# Reading a nanobody interface with a cupin protein

Target, a cupin domain-containing protein from Corynebacterium: MQIIEGLQAAKSADNQQRDRPQLKVLGKHEGATVVRLSFAAGDVMPDHKAAWPILVIGQTGRVEFSAEGETQVVEPGSAVHLGAGIVHELVAREDATVTLVILSESHQA

Starting nanobody: QLQLVESGGGLVQAGGSMRLSCAASRNIELYTVGWHRQAPGKQRELVAKILFTHTKYADSVKGRFTISRDNTKNTVYLQMNSLKVEDTAVYYCAATKLYSRREYWGQGTQVTVSS

In silico complex, binder last:
């Protein structure tokens, strides 16, 4: 059993990348890697795709998640699942944090 | 700014084994690193890729090839077992940082499998 901490830490001022969220790997586990994304207001993760399925879980504030012609708000109490290879974008209009979980593909039972 | 150098290719008998290495010029922890191959007259195809502990393989190599990484050496490996003549190709290492559009490519290393 492993605890994962630091899920809600804000973007660090000492190494802020302009207009992009700060990424921090919080845990590397079998089947899942946990990464914190910390946005300042106005930060954008522009259109990109992940090679594995992902789960994006709201932690603080609100992030707009866009994929496949739709936009959903990710905030505390909500999450988005997206299959591998689908282009998506994240936009924060306020300070926000989300948890990105990179998932291994599995065979169907 | 990221440089990738492949090594380990050469001539090997069918049924044999070979390990390719992709050495990166800087830390690659946040990069998806993949091996691609191109046989003469064919399009380049993905062979295997790795990000953190996540791996994916082409169907044609599953069970025979293993991708792994050593972040302390900034190196990604492709262990190739039970090699077939059909595996003959130039093998390229490619890398893309997580949530980045920029791709980096190595020069390629030749793998020749003889019967």
């Amino acid at each position: 059993m492993q605890i994962i901490e630091g899920l809600q830490a804000a973007k660090s001022a000492d190494n802020q990348q302009r207009d992009r969220p700060q990424l921090k790997v919080l845990g590397k586990h079998e089947g899942a890697t946990v990464v914190r994304l910390s946005f300042a207001a106005g930060d954008v993760m522009p259109d990109h795709k992940a090679a594995w399925p992902i789960l994006v879980i709201g932690q603080t504030g609100r992030v707009e998640f866009s994929a496949e012609g739709e936009t959903q708000v990710v905030e505390p109490g909500s999450a988005v699942h997206l299959g591998a290879g689908i282009v998506h974008e994240l936009v924060a209009r306020e300070d926000a944090t989300v948890t990105l979980v990179i998932l291994s593909e599995s065979h169907q039972a | 700014q990221l440089q990738l150098v492949e090594s380990g290719g050469g001539l090997v008998q069918a049924g044999g084994s070979m390990r390719l290495s992709c050495a990166a010029s800087r830390n690659i922890e946040l990069y998806t690193v993949g091996w691609h191959r191109q046989a003469p007259g064919k399009q380049r195809e993905l062979v295997a890729k790795i990000l953190f502990t996540h791996t994916k393989y082409a169907d044609s190599v599953k069970g025979r090839f293993t991708i792994s990484r050593d972040n302390t050496k900034n190196t990604v490996y492709l262990q190739m077992n039970s090699l077939k003549v059909e595996d003959t190709a130039v093998y390229y290492c490619a890398a893309t940082k997580l949530y980045s559009r920029r791709e980096y490519w190595g020069q390629g290393t030749q793998v020749t499998v003889s019967s």

The site combines strand residues of the target, including Leu23, Val25, Thr33, Val35 and Ile102, with loops bearing Met45, His48, Trp52 and Ser104. The nanobody's CDR2 loop supplies much of the contact, helped by CDR1 and CDR3. Numbering is sequential along each chain and follows no antibody scheme.

All structures and binding effects here are computed predictions, and none has been measured. Every swap is in the nanobody, and each mutant is built from and compared with the baseline, the best design so far.

## The strand surface and its neighboring loops

Phe52 lies against target Val25, Lys28, Thr33, Val35 and Ile102, and Leu98 against target Leu23 and Ile102. What do Phe52Arg and Leu98Phe do together?

Result: The mutant scores below the baseline and has no reliable pose. A charge on this largely nonpolar patch may be costly, but either swap could be responsible.

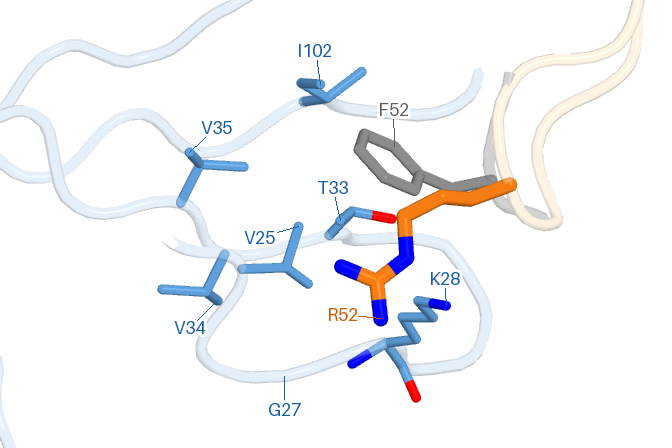
Phe52Arg laid onto the baseline pose near target Val25, Val35 and Ile102, with the old side chain gray, the new one orange and target residues blue. In every panel, a dashed line is a polar contact in that particular model; the text follows the consensus of the predictions, so the two can differ.

His54 touches target Ala32, Trp52, Ile102 and Leu103, and hydrogen-bonds to target Thr33, Ser104 and the Ile102 backbone. How does His54Asn fare?

Result: It scores about level with the baseline, which keeps histidine. Asn54 retains the bonds to target Thr33 and Ser104 and touches target Trp52, though binder Thr32 loses that ring. The polar contacts may matter more than the lost packing.

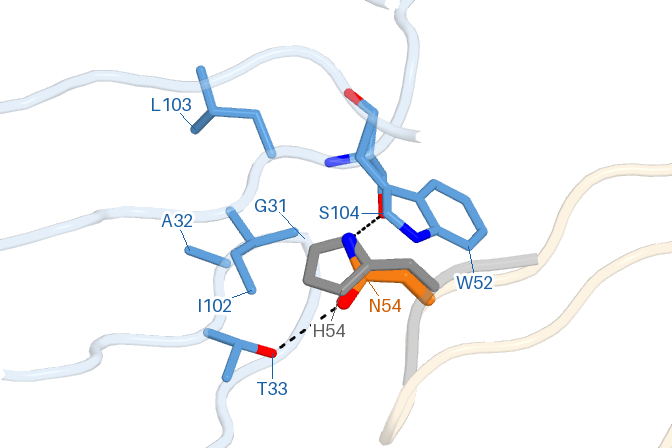
His54Asn beside target Thr33, Trp52 and Ser104.

Tyr99 rests against target Met45, His48, His88 and Leu100. What follows from Tyr99Arg?

Result: This mutant scores below the baseline. Its placement is uncertain, but a long, positive side chain plausibly suits these histidines and nonpolar residues poorly.

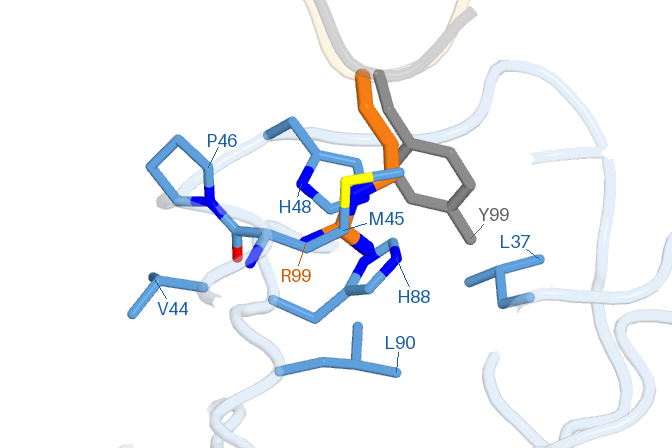
Tyr99Arg laid onto the baseline pose near target Met45, His48 and His88.

Thr32 leans on target Trp52. What is the effect of Thr32Val?

Result: Valine scores below threonine, with no dependable pose. The two are similar in size, so the hydroxyl may help, perhaps by supporting the loop's shape.

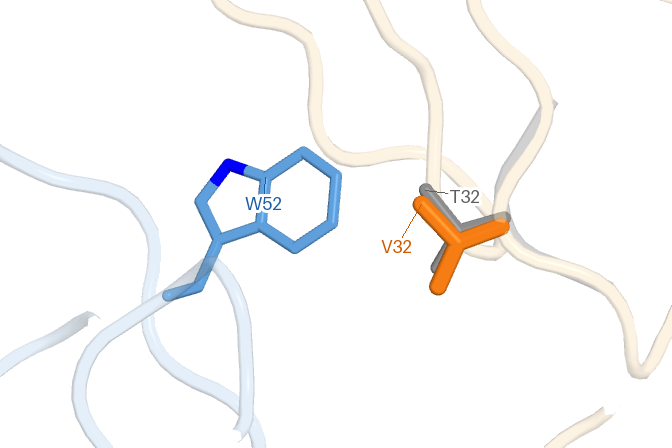
Thr32Val laid onto the baseline pose beside target Trp52.

His54 bonds to target Thr33 and Ser104, and Arg101 to the backbone of target Asp47. How do His54Tyr and Arg101Ala compare with the baseline?

Result: The pair scores below it and cannot be placed with confidence. Crowding at 54 or a lost hydrogen bond at 101 could each contribute.

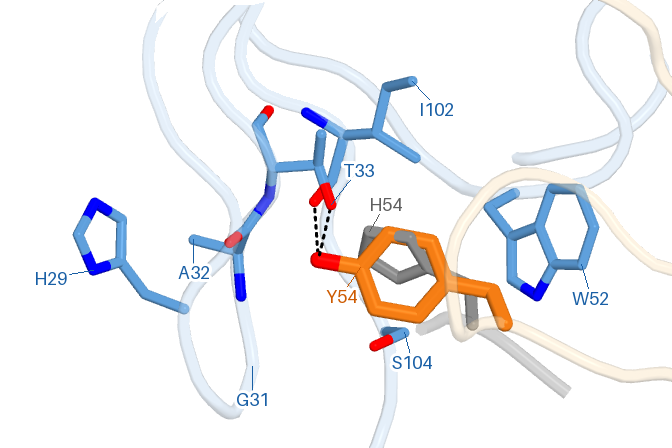
His54Tyr near target Thr33, Trp52 and Ile102.

Leu98 meets target Leu23 and Ile102. What happens with Leu98Ala?

Result: The mutant scores below the baseline. No trustworthy pose emerges, but alanine is probably too short to cover these nonpolar side chains.

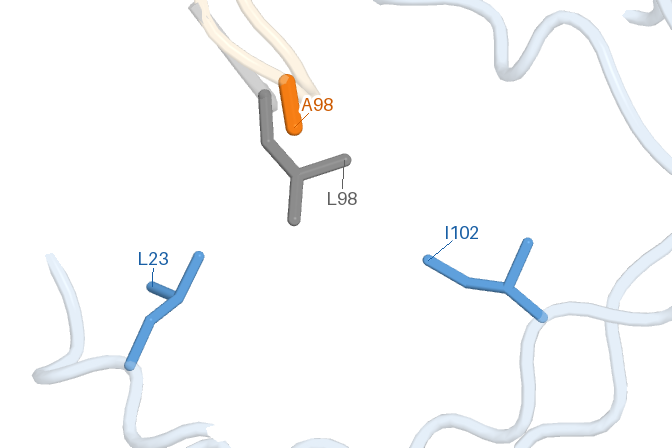
Leu98Ala laid onto the baseline pose near target Leu23 and Ile102.

Phe52 covers the patch around target Val25 and Val35, while Leu98 touches target Leu23 and Ile102. What about Phe52Asp with Leu98Phe?

Result: Together they score below the baseline, leaving the pose unresolved. Burying a carboxylate is likely unfavorable, but both mutants with a charge at 52 also carry Leu98Phe, so the causes remain entangled.

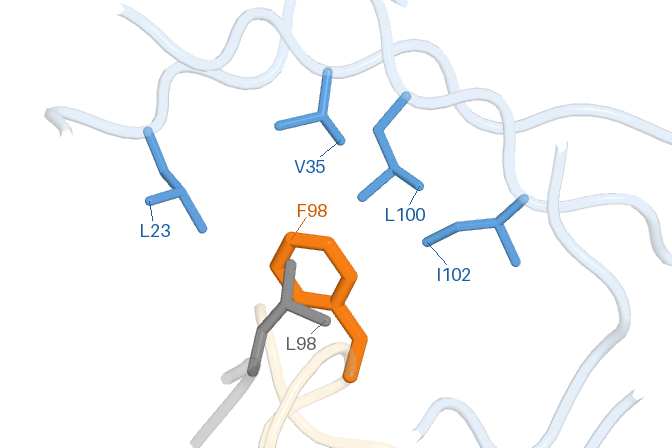
Leu98Phe among target Leu23, Val35, Leu100 and Ile102.

His54 fits among target Thr33, Trp52, Ile102 and Ser104. What does His54Tyr do alone?

Result: It scores below the baseline, without a reliable pose. Since asparagine is tolerated, tyrosine may be too long to make the same hydrogen bonds. This swap could explain the earlier double mutant, leaving the effect of Arg101Ala unknown.

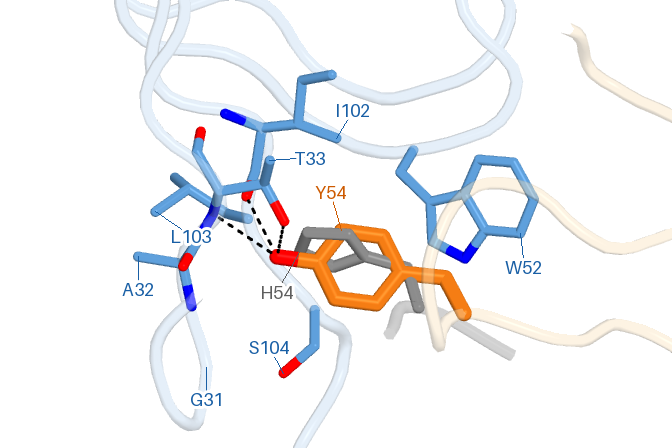
His54Tyr beside target Thr33, Ile102 and Ser104.

## CDR3 and the contacts around target Trp52

Lys97 makes no lasting contact with the target. How does Lys97Arg fare?

Result: The mutant scores far above the baseline and replaces it. Arg97 has no lasting contact either. Binder Lys56 gains a hydrogen bond to the backbone of target Ala51 and loses its packing against target Glu105, while binder Leu98 loses target Ile102. These shifts do not readily explain so large a gain; an effect on loop shape is possible.

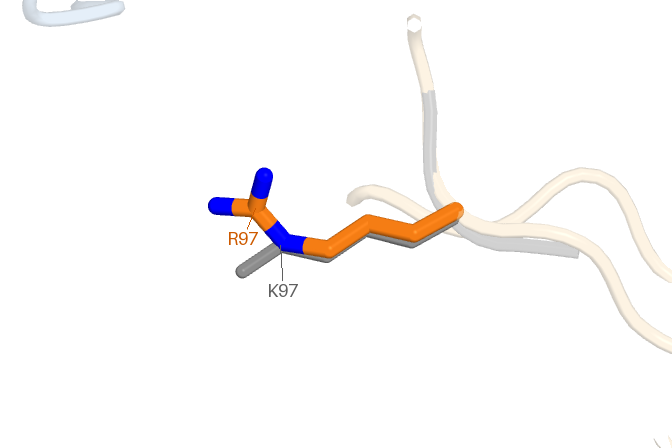
Lys97Arg, with no target residue near enough to draw.

Lys49 touches target Ala51 and Trp52, and binder Leu51 meets the same tryptophan. What comes of Lys49Ile with Leu51Trp?

Result: This pair scores far below the baseline, and its placement is unclear. A bulky new ring may crowd target Trp52, though neither swap is tested alone.

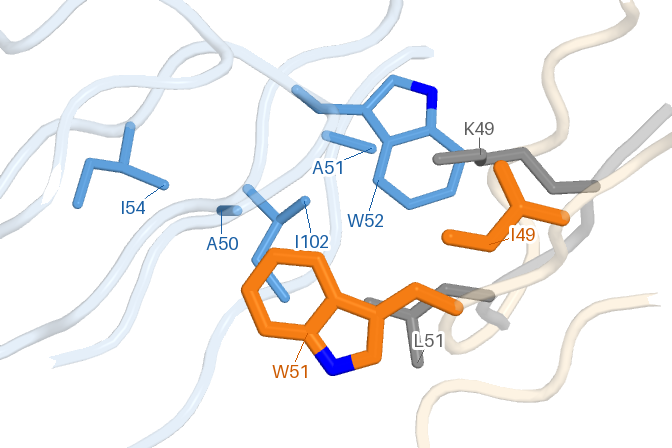
Leu51Trp and Lys49Ile near target Ala51 and Trp52.

Tyr99 still contacts target Met45, His48, His88 and Leu100. What does Tyr99Gly do?

Result: Glycine scores far above tyrosine and joins Arg97 in the baseline. Gly99 only grazes target Met45, Pro46 and His48, but binder Leu98 now reaches target Leu100. Removing the ring, or freeing the backbone, may let that leucine settle against the strands.

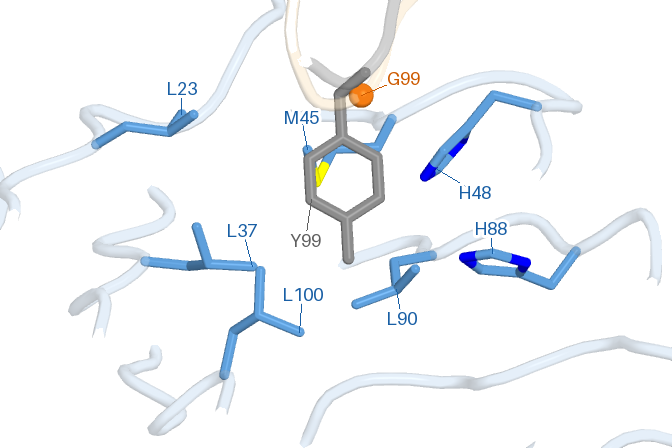
Tyr99Gly near target Met45, His48, His88 and Leu100.

Thr32 touches target Trp52, and His54 bonds to target Thr33, Ser104 and the Ile102 backbone. How does Thr32Val fare with His54Leu?

Result: The combination scores far below the baseline. Val32 still meets target Trp52, and Leu54 lies against target Trp52, Ile102 and Ser104, but the hydrogen bonds at 54 are gone. Their loss probably hurts, although Thr32Val is also unfavorable alone.

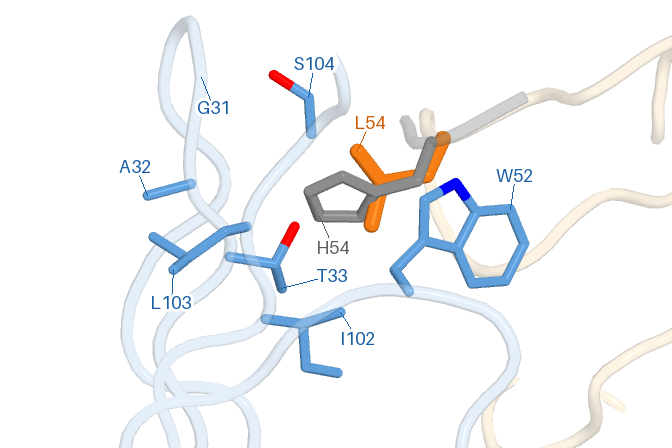
His54Leu among target Thr33, Trp52, Ile102 and Ser104.

In the current baseline, Leu98 contacts target Leu23, Val35, Leu100 and Ile102. What follows from Leu98Asn?

Result: It scores far below the baseline, with no dependable pose. An amide would likely shed water here without finding bonding partners. Together with the alanine mutant, this suggests a need for nonpolar bulk.

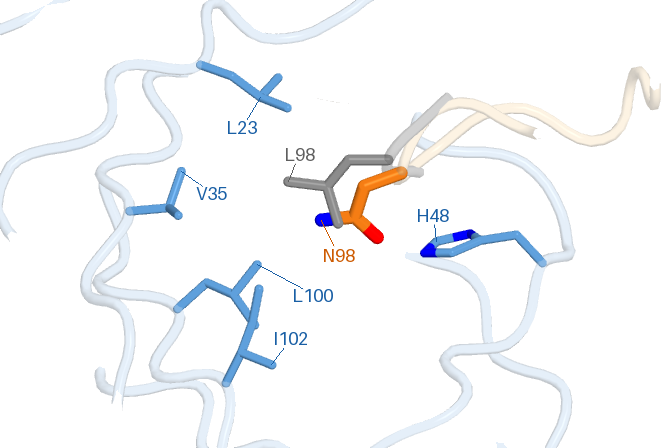
Leu98Asn laid onto the baseline pose near target Leu23, Val35, Leu100 and Ile102.

Gly99 brushes target Met45, Pro46 and His48. What is the effect of Gly99Lys?

Result: Lysine scores far below glycine, and the mutant cannot be placed reliably. As with arginine here, length and positive charge may be unwelcome, and the loop may also miss glycine's flexibility.

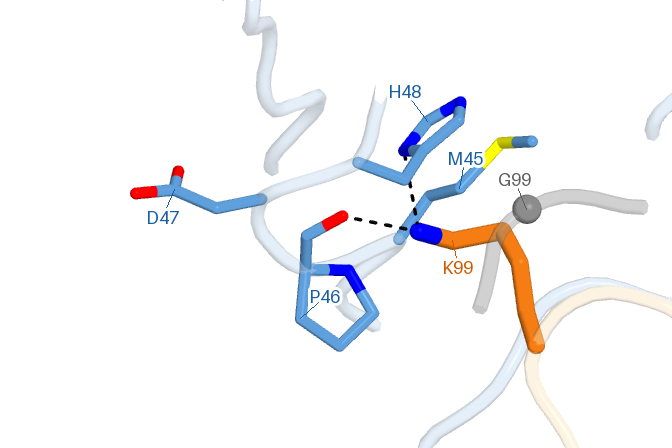
Gly99Lys beside target Met45, Pro46, Asp47 and His48.

## CDR2 and the rim of the site

Lys49 lies against target Ala51 and Trp52, while Thr53 lightly touches target Lys28, His29 and Thr33. What do Lys49Val and Thr53Asn do together?

Result: The mutant scores above the baseline, and both swaps are carried forward. Val49 keeps only target Trp52, and Asn53 just grazes target Lys28. A compact nonpolar group may suit the tryptophan, but the contacts offer no clear explanation and neither swap can take sole credit.

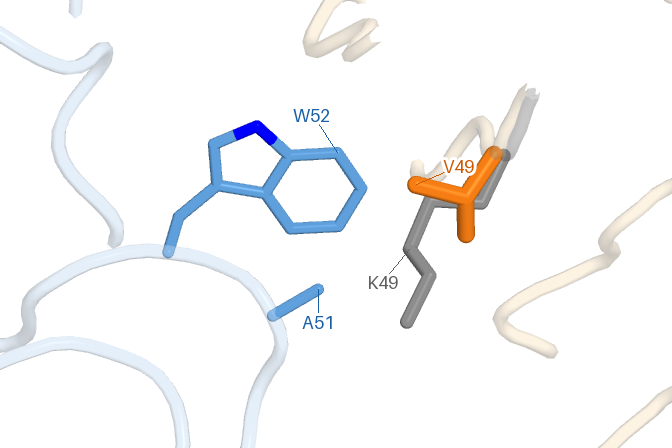
Lys49Val beside target Ala51 and Trp52.

Thr55 makes glancing contact with target Trp52. How does Thr55Gln compare?

Result: The two score about the same, so threonine stays. Gln55 also skims that ring, suggesting that neither side chain contributes much.

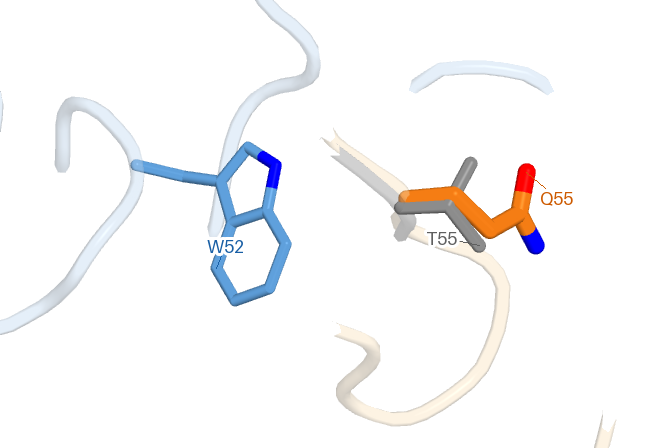
Thr55Gln near target Trp52.

Glu29 forms a salt bridge with target Lys28. What happens with Glu29Arg?

Result: It scores roughly even with the baseline and is not kept. Arg29 finds no steady partner, and binder Phe52 loses target Val35. The salt bridge appears dispensable, perhaps because water competes for both charges.

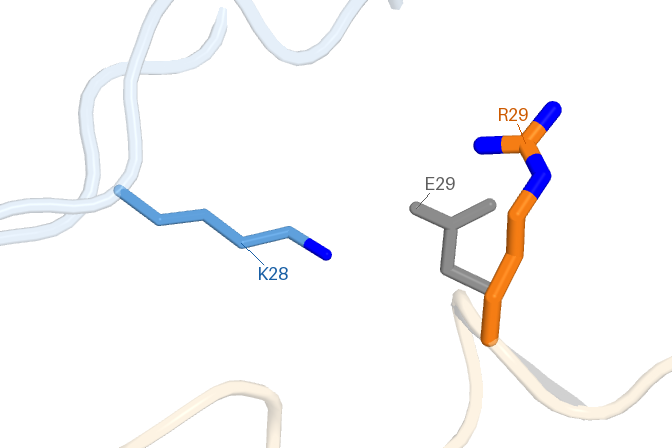
Glu29Arg near target Lys28.

His54 bonds to target Thr33, Ser104 and the Ile102 backbone, while Gly99 skims target Met45, Pro46 and His48. What comes of His54Leu with Gly99Tyr?

Result: The mutant scores far below the baseline. Tyr99 contacts target Met45, His48, His88, Leu90 and Leu100, hydrogen-bonding with both histidines, and binder Asn53 gains a bond to target Thr33. However, Leu54 only rests against target Trp52, Ile102 and Ser104, and binder Leu98 loses target Leu100. Both swaps may contribute, and added contacts need not improve predicted binding.

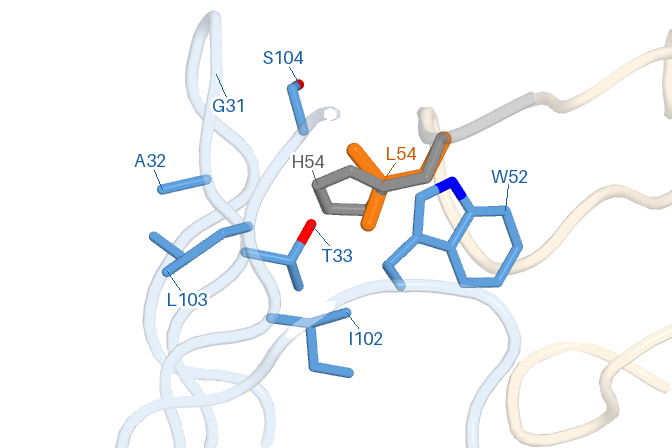
His54Leu beside target Thr33, Trp52 and Ser104.

## The whole interface

The best design carries Lys49Val, Thr53Asn, Lys97Arg and Tyr99Gly. It scores far above the start and has a confidently predicted interface.

Its sequence: QLQLVESGGGLVQAGGSMRLSCAASRNIELYTVGWHRQAPGKQRELVAVILFNHTKYADSVKGRFTISRDNTKNTVYLQMNSLKVEDTAVYYCAATRLGSRREYWGQGTQVTVSS

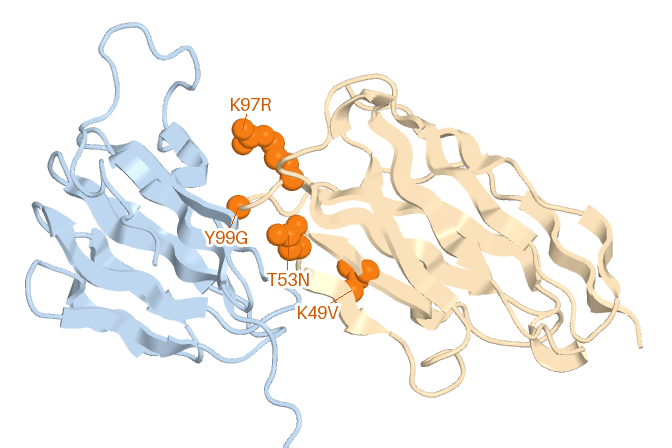
The final complex, with the target pale blue, the nanobody pale orange and side chains that differ from the start as orange spheres.

The predictions favor nonpolar cover for the target's strands: binder Phe52 over target Val25, Val35 and Ile102, and binder Leu98 over target Leu23, Val35, Leu100 and Ile102. The case for leucine is firmer, since Phe52 is never swapped alone. At binder position 54 they favor a modestly sized polar side chain, histidine or asparagine, that bonds to target Thr33 and Ser104.

Around target Trp52, the preferred binder residues are Thr32, Leu51 and Val49, the last supported only alongside Asn53. Binder Lys56 also touches that ring and pairs with target Glu105. In CDR3, Arg97 and Gly99 are favored despite little direct contact, while binder positions 29 and 55 tolerate the swaps tried.

On the nanobody, the predictions argue against a small or polar residue at 98, long or aromatic side chains at 99, tyrosine at 54 and valine at 32. Charge at 52, leucine at 54 and tryptophan at 51 also look unfavorable, though that evidence comes only from paired swaps.